The starting design is a 79-residue helical minibinder with no reliably predicted resting place on its target, a serine/threonine protein kinase from Eubacterium.

The target, possibly a single domain of the kinase: MYHWLSNVLKEEYSFVKCLKKSEESQVLVYRNKSTQTNIIVRHITSGIDIYEKLLTIKSEYLPQIYEVARGEHEALVLEEYIPGISVGEVLKSGLYTEEGTIKIIKGICDGLTVLHNHNIIHRDIKPDNIMITDSGNVKIIDFNASKEYKMEEEKDTRVLGTTGFAAPEQYGISQSDERTDIYAIGVLINVMLTGEHPSKVMCKGKMKKIVKKAMSINPTDRYQNCEELKNAL

The starting binder: MSKKEELKKLFDEAVEKLKKKFGLSPEQVKFLQVQYPKMKLKSKEALKDFLERLVKYLTEDKEIQKAMRKLIEDFFKKV

Predicted complex (target, then binder):
Amino acid sequence: MYHWLSNVLKEEYSFVKCLKKSEESQVLVYRNKSTQTNIIVRHITSGIDIYEKLLTIKSEYLPQIYEVARGEHEALVLEEYIPGISVGEVLKSGLYTEEGTIKIIKGICDGLTVLHNHNIIHRDIKPDNIMITDSGNVKIIDFNASKEYKMEEEKDTRVLGTTGFAAPEQYGISQSDERTDIYAIGVLINVMLTGEHPSKVMCKGKMKKIVKKAMSINPTDRYQNCEELKNAL
Amino acid sequence: MSKKEELKKLFDEAVEKLKKKFGLSPEQVKFLQVQYPKMKLKSKEALKDFLERLVKYLTEDKEIQKAMRKLIEDFFKKV
Repeated sequence: MYHWLSNVLKEEYSFVKCLKKSEESQVLVYRNKSTQTNIIVRHITSGIDIYEKLLTIKSEYLPQIYEVARGEHEALVLEEYIPGISVGEVLKSGLYTEEGTIKIIKGICDGLTVLHNHNIIHRDIKPDNIMITDSGNVKIIDFNASKEYKMEEEKDTRVLGTTGFAAPEQYGISQSDERTDIYAIGVLINVMLTGEHPSKVMCKGKMKKIVKKAMSINPTDRYQNCEELKNAL
Repeated sequence: MSKKEELKKLFDEAVEKLKKKFGLSPEQVKFLQVQYPKMKLKSKEALKDFLERLVKYLTEDKEIQKAMRKLIEDFFKKV
């Protein structure tokens, strides 16, 4: 299947550009020659099982995964191209209003609820992984750091995430669960409102209380799921 | 007229000038219009920078991008 998919890409698609490259993943844009529509092609060495699980999940808050072609130590993933702009890119020009932040965070909560109901923890919620589409809708992207929650495990087997957004348990203290993503939402709210990590500049008012609770060191002191956080906004 | 209302008027005018000059599609106009209400923009300079940053999401053509940024710059010099 890996070889077959590589041939389909050569025959039916044109390479457009590389969006991202790291040791564990490469994110490419290809364009279908006949339809002129774009597609994401991911070359990954980690998170393959998560992308295979995502094949069966449909949500307006997530990109559709079309195909996962597993090789020996790697995979090619065909994924929906999301026309739009990331929150991270917009933040380079200015900050979000409280109202704008609430609308975006509610969309993220809805998308994470879908993932969490399938025992998938994103683990890398940050501005660059949140897309605002041409229609103004929210989509969560990039599942390279994602993990399946397993009740029998006591802690994560890999330390992943982005500094400043990663919850304490991501550093090997205990297993990540859905409250891990809630911590990152707390940081994200503050960055959207202030441009800074809450340890440097904390937002004010009602949102401050939400950020502090979401970021509690002890997961039991956080909102216990995304619906709870959403309802507090 | 409040500062917020003044900035909204300037945004609408800038988008209309871009639309007329470069033939923006309804989808491209909508892209600009859905981003703006979510932003806390406090000055004409912030609004100008915001629009200039969004230009690369309207077209892949670098020469058209330069022309769009020039139009935005010229518009904000007059207001």

Every structure here, like every gain, loss or tie, is a computational estimate rather than a measurement. Each round edits the current lead, the best binder so far.

Q: With leucine in place of Lys38 and glutamine in place of Ala46, does the starting design gain or lose affinity?

A: It gains greatly in predicted affinity and becomes the current lead. The binder now has a defined pose: Leu38, in its second helix, rests against target Tyr96 and Gly100, and its backbone hydrogen-bonds to target Thr97. Gln46, in its third helix, grazes target Ser93. This round cannot divide the credit between the edits.

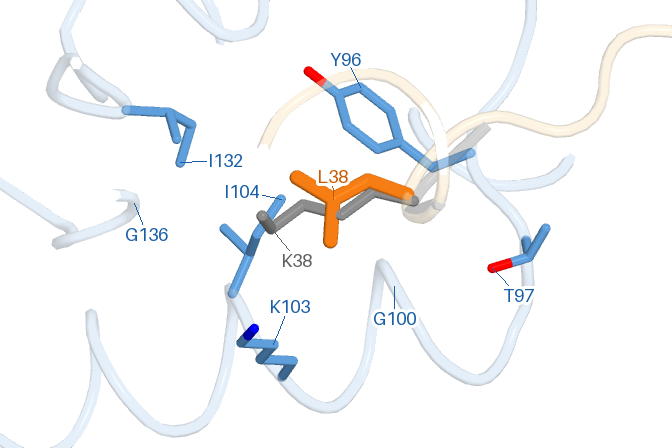
Leucine (orange) in place of Lys38 (gray), with target residues including Tyr96, Thr97 and Gly100 in blue. Here and below, any dashes link polar atoms that lie close in one sampled model; only those that persist from model to model count as bonds in the text.

Q: How would serine in place of Leu38 change the interaction?

A: It is predicted to weaken it. Serine keeps the backbone bonds to target Thr97 and touches target Tyr96, but loses target Gly100. A small polar side chain probably fills this spot less well.

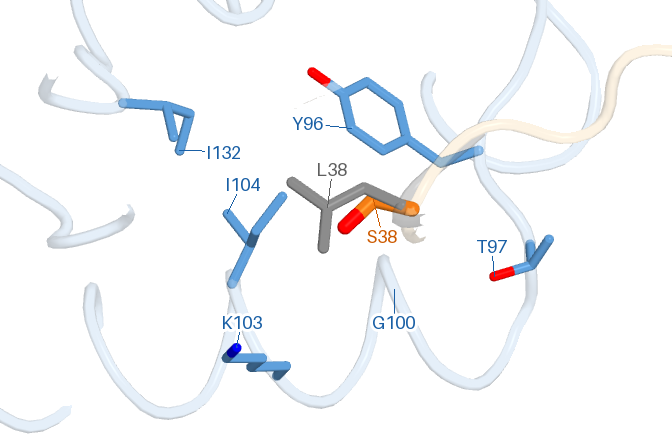
Serine in place of Leu38, near target Tyr96, Thr97 and Gly100.

Q: Which binds more strongly, the current lead or a variant with tyrosine in place of Lys40?

A: The lead, by a wide computed margin. Either loop residue forms a backbone hydrogen bond with target Leu95 and lies against target Thr97, so the contacts leave the loss unexplained.

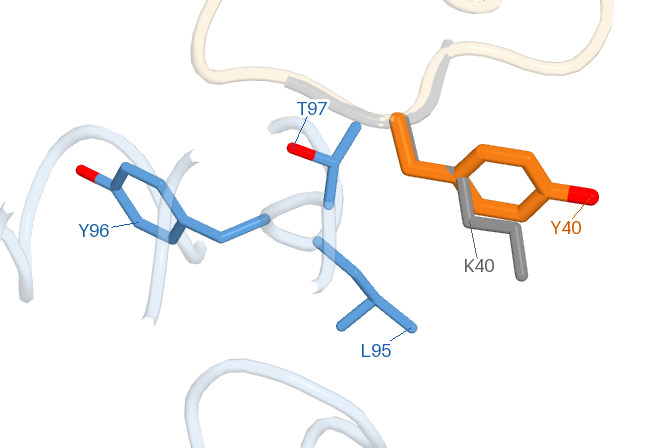
Tyrosine in place of Lys40, near target Leu95, Tyr96 and Thr97.

Q: Does aspartate in place of Gln46 give better affinity?

A: No, predicted affinity is poorer. Position 46 loses its light touch on target Ser93. Binder Arg53 shifts its packing from target Glu89 to Ser93, while binder Gln35 and Phe50 leave target Ile132 and Ser93, respectively. The shorter, charged side chain may unsettle its neighbours.

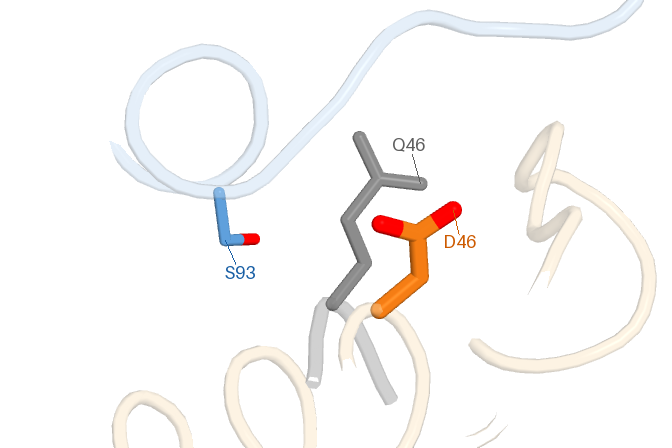
Aspartate in place of Gln46, near target Ser93.

Q: Does serine in place of Met39 bring a gain or a loss in affinity?

A: A large predicted loss, and the pose becomes uncertain. Methionine reaches from the binder's loop to target Val90, Gly94 and Tyr96, apparently a hydrophobic anchor that serine is too small to supply.

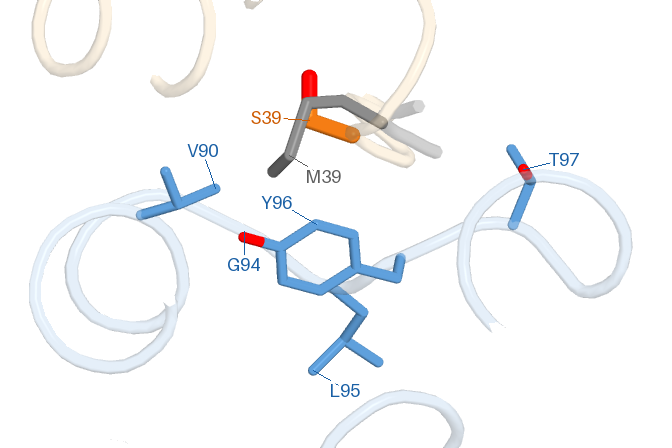
Serine in place of Met39, near target Val90, Gly94 and Tyr96.

Q: How would lysine in place of Arg53, with isoleucine in place of Glu60, affect binding?

A: It is expected to weaken sharply. Binder Arg53 forms a salt bridge with target Glu89 and a hydrogen bond to target Ser93; lysine merely brushes target Lys92 and Ser93. Isoleucine loses glutamate's faint contacts with target Val16, Lys17 and Arg31, and binder Gln35 leaves target Ile132. Either edit could be responsible.

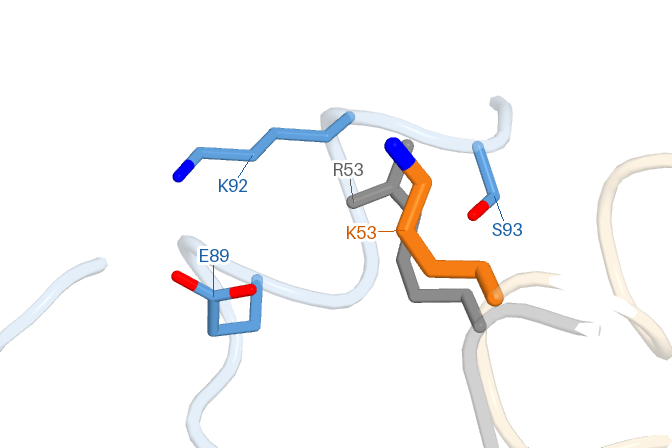
Lysine in place of Arg53, near target Glu89, Lys92 and Ser93.

Q: How does isoleucine in place of Leu38 rank against the current lead?

A: The lead is predicted to bind far more strongly. Isoleucine still meets target Tyr96 and Gly100, but part of the backbone hydrogen bonding to target Thr97 disappears. Branching close to the backbone may disturb that pairing.

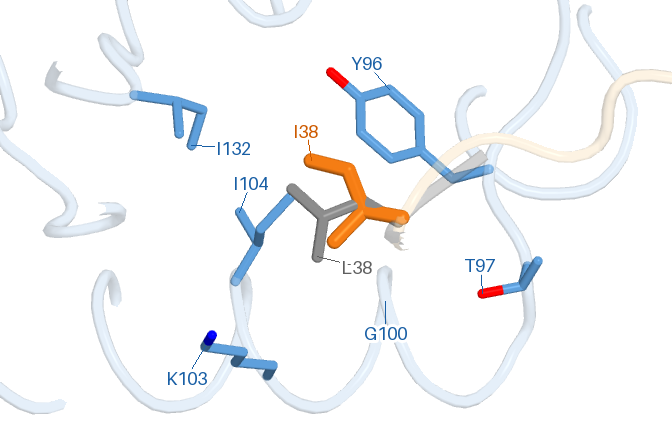
Isoleucine in place of Leu38, near target Tyr96, Thr97 and Gly100.

Q: Does tyrosine in place of Lys30 improve affinity?

A: No, computed affinity is much poorer. Both side chains lie against target Ser135 from the binder's second helix, and binder Tyr57 even adds contact with target Gly84. The contacts do not account for the drop.

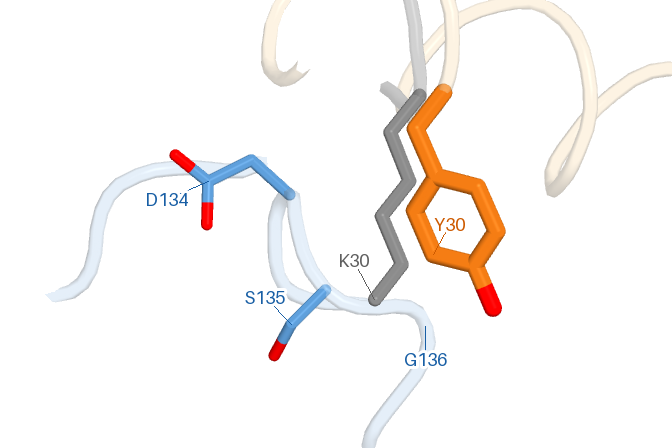
Tyrosine in place of Lys30, near target Asp134, Ser135 and Gly136.

Q: With histidine in place of Leu38, does the binder gain or lose affinity?

A: It loses heavily in the prediction. Histidine keeps target Tyr96 and Gly100 and also reaches target Lys103 and Ile104, yet gives up some backbone bonding to target Thr97. Wider contact seemingly cannot replace leucine's shape and nonpolar character.

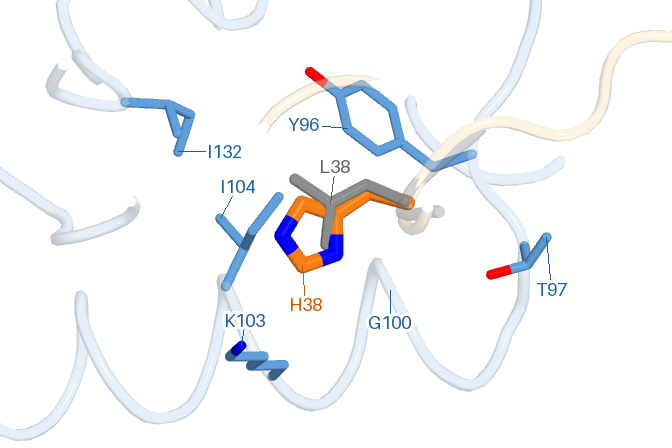
Histidine in place of Leu38, near target Tyr96, Thr97, Lys103 and Ile104.

Q: What would arginine in place of Lys30 do to the interaction?

A: It likely wouldn't change predicted binding, so lysine stays. Packing against target Ser135 gives way to glancing contact with target Asp134 and Ser135. Arginine keeps the positive charge and flexibility, perhaps explaining why it fares better than tyrosine.

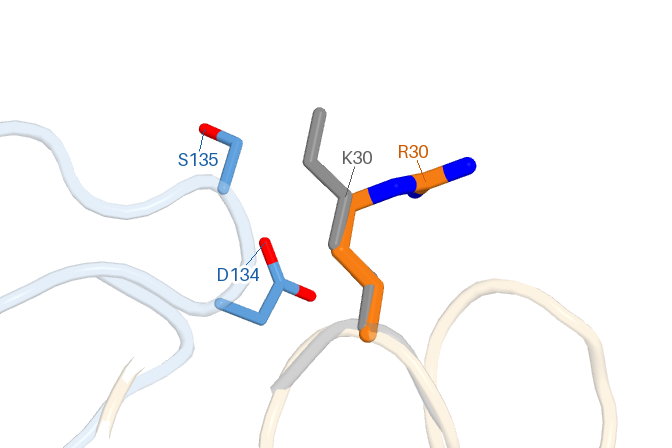
Arginine in place of Lys30, near target Asp134 and Ser135.

Q: Which is stronger, the current lead or a variant with histidine in place of Phe50?

A: Neither; they look equivalent as modelled, and the lead stands. Both rings meet target Ser93 from the binder's third helix. Binder Met39 stops packing against target Tyr96, as does binder Arg53 against target Glu89, at no evident cost.

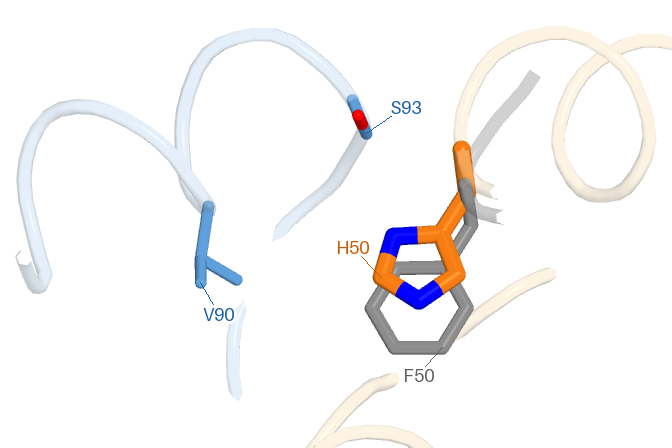
Histidine in place of Phe50, near target Val90 and Ser93.

Q: Does phenylalanine in place of Glu60 give better affinity?

A: Yes, predicted affinity is better, and the edit is carried forward. Where glutamate only skims the surface from a binder loop, the ring settles against target Val16, Lys17, Val29 and Tyr81, plausibly burying a largely nonpolar patch. Binder Gln35 also gains a hydrogen bond to the backbone of target Ile132, and binder Leu54 meets target Ile85.

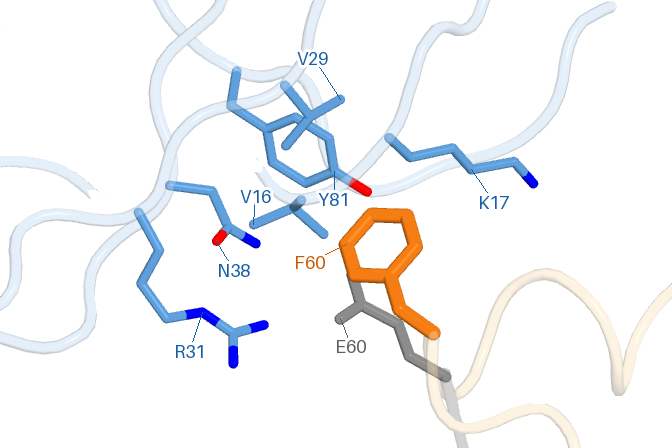
Phenylalanine in place of Glu60, near target Val16, Lys17, Val29 and Tyr81.

Q: Is affinity gained or lost with lysine in place of Leu38 and phenylalanine in place of Arg53?

A: Much predicted affinity is lost, along with any dependable pose. The edits remove both the leucine against target Tyr96 and the arginine paired with target Glu89, so their effects cannot be separated.

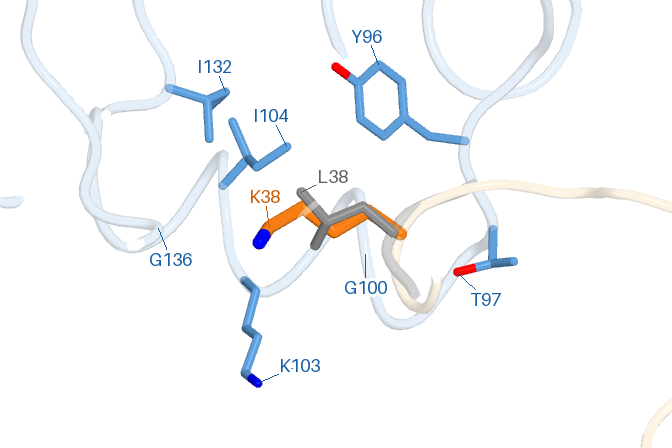
Lysine in place of Leu38, near target Tyr96, Thr97 and Gly100.

Q: How would leucine in place of Phe50 change the interaction?

A: It is predicted to strengthen it, making this the current lead. Leucine meets target Ser93 as phenylalanine does, while binder Gln35 loses its hydrogen bond to target Ile132 and binder Met39 its contact with target Leu95. Nothing in these contacts explains the gain.

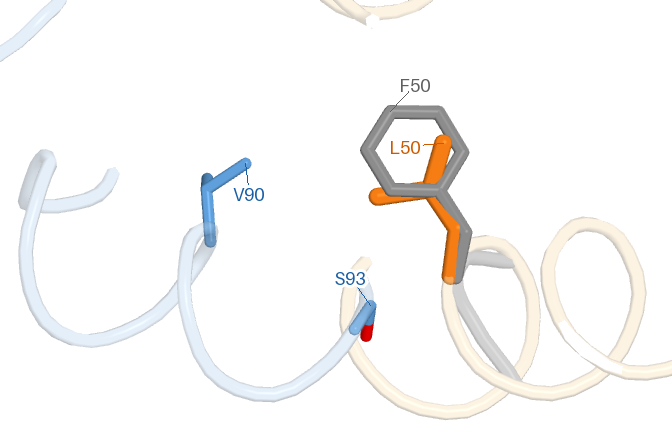
Leucine in place of Phe50, near target Val90 and Ser93.

Q: How does tyrosine in place of Val34, with isoleucine in place of Phe60, rank against the current lead?

A: The lead's modelled binding is far stronger. Tyrosine keeps target Gly136 and adds target Ser135, which binder Lys30 loses. Isoleucine retains only target Val16 from the ring's patch. That lost coverage may matter, but neither edit is tested alone.

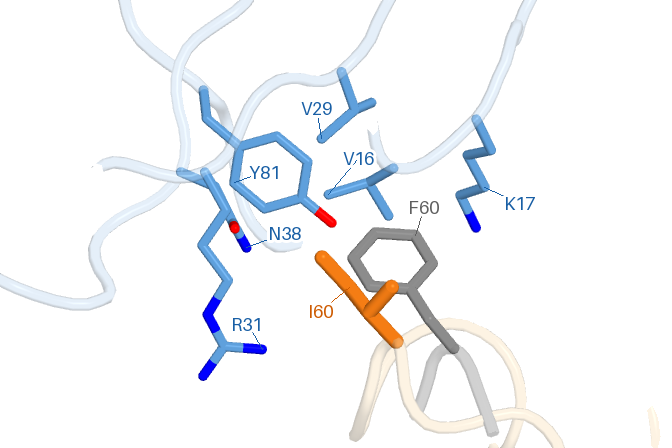
Isoleucine in place of Phe60, near target Val16, Lys17, Val29 and Tyr81.

Q: Do methionine in place of Glu27 and glutamate in place of Lys40 improve affinity?

A: No, expected affinity is poorer. Methionine sits against target Asp134, which the original glutamate hardly reaches, and position 40 keeps its contacts with target Leu95 and Thr97. These contacts neither explain the loss nor single out an edit.

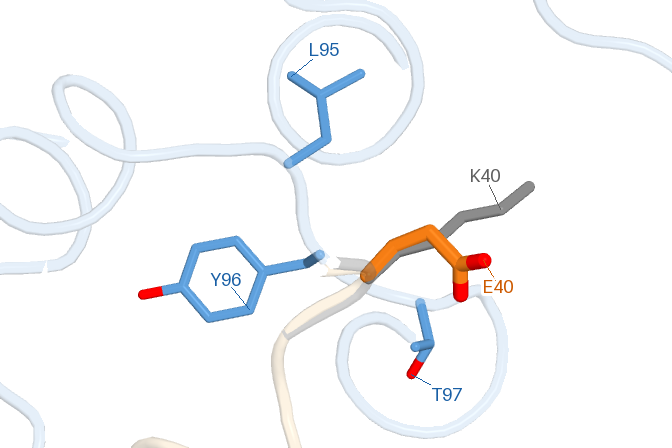
Glutamate in place of Lys40, near target Leu95, Tyr96 and Thr97.

Q: Does a variant with methionine in place of Arg53 gain or lose affinity?

A: It suffers a large predicted loss. Methionine meets target Ile85, Val90 and Ser93, but forfeits the salt bridge to target Glu89 and the hydrogen bond to Ser93. Binder Asp49 and Leu50 also lose target Ser93, and binder Gln35 loses target Ile132. A new hydrogen bond from binder Tyr57 to target Glu89 apparently cannot compensate.

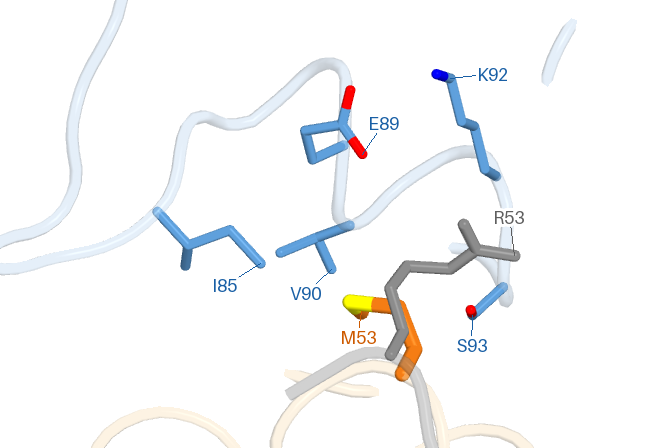
Methionine in place of Arg53, near target Ile85, Glu89, Val90 and Ser93.

Q: How would methionine in place of Leu50 affect binding?

A: It is predicted to weaken it. Methionine only grazes target Ser93, binder Met39 trades target Tyr96 for Ser93, and binder Gln35 leaves target Ile132. Compact leucine may fit here better than a longer, flexible chain.

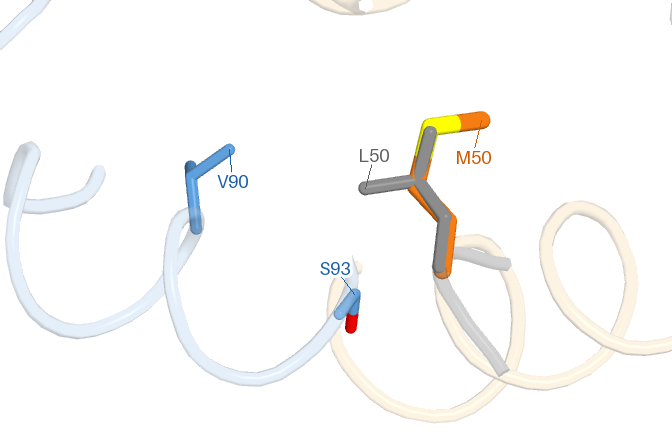
Methionine in place of Leu50, near target Val90 and Ser93.

The best design overall comes from round 14 and carries Leu38, Gln46, Leu50 and Phe60. It has a confidently modelled interface and is predicted to bind far better than the start.

Its sequence: MSKKEELKKLFDEAVEKLKKKFGLSPEQVKFLQVQYPLMKLKSKEQLKDLLERLVKYLTFDKEIQKAMRKLIEDFFKKV

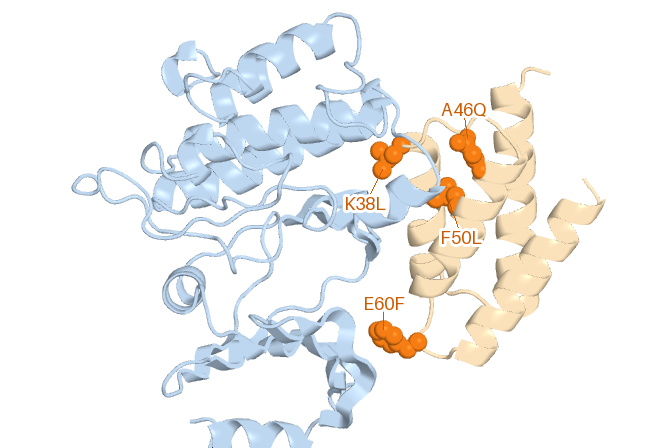
The final complex, with the target pale blue, the binder pale orange and side chains that differ from the start as orange spheres.

The predictions favor a binder whose backbone at positions 38 and 40 pairs with target Thr97 and Leu95, with nonpolar Leu38 and Met39 seated around target Tyr96. They favor arginine at 53, bonding to target Glu89 and Ser93 despite the like charge of target Lys92, along with leucine at 50 and an aromatic ring at 60 for the patch around target Val29 and Tyr81. Binder Phe31, Gln35, Leu54 and Tyr57 surround target Ile85, though no round edits them.

They disfavor serine at 38 or 39, isoleucine or histidine at 38, aspartate at 46, and methionine at 50 or 53. At 30 and 40 they prefer a long, positively charged side chain to tyrosine, even though the direct contacts look alike.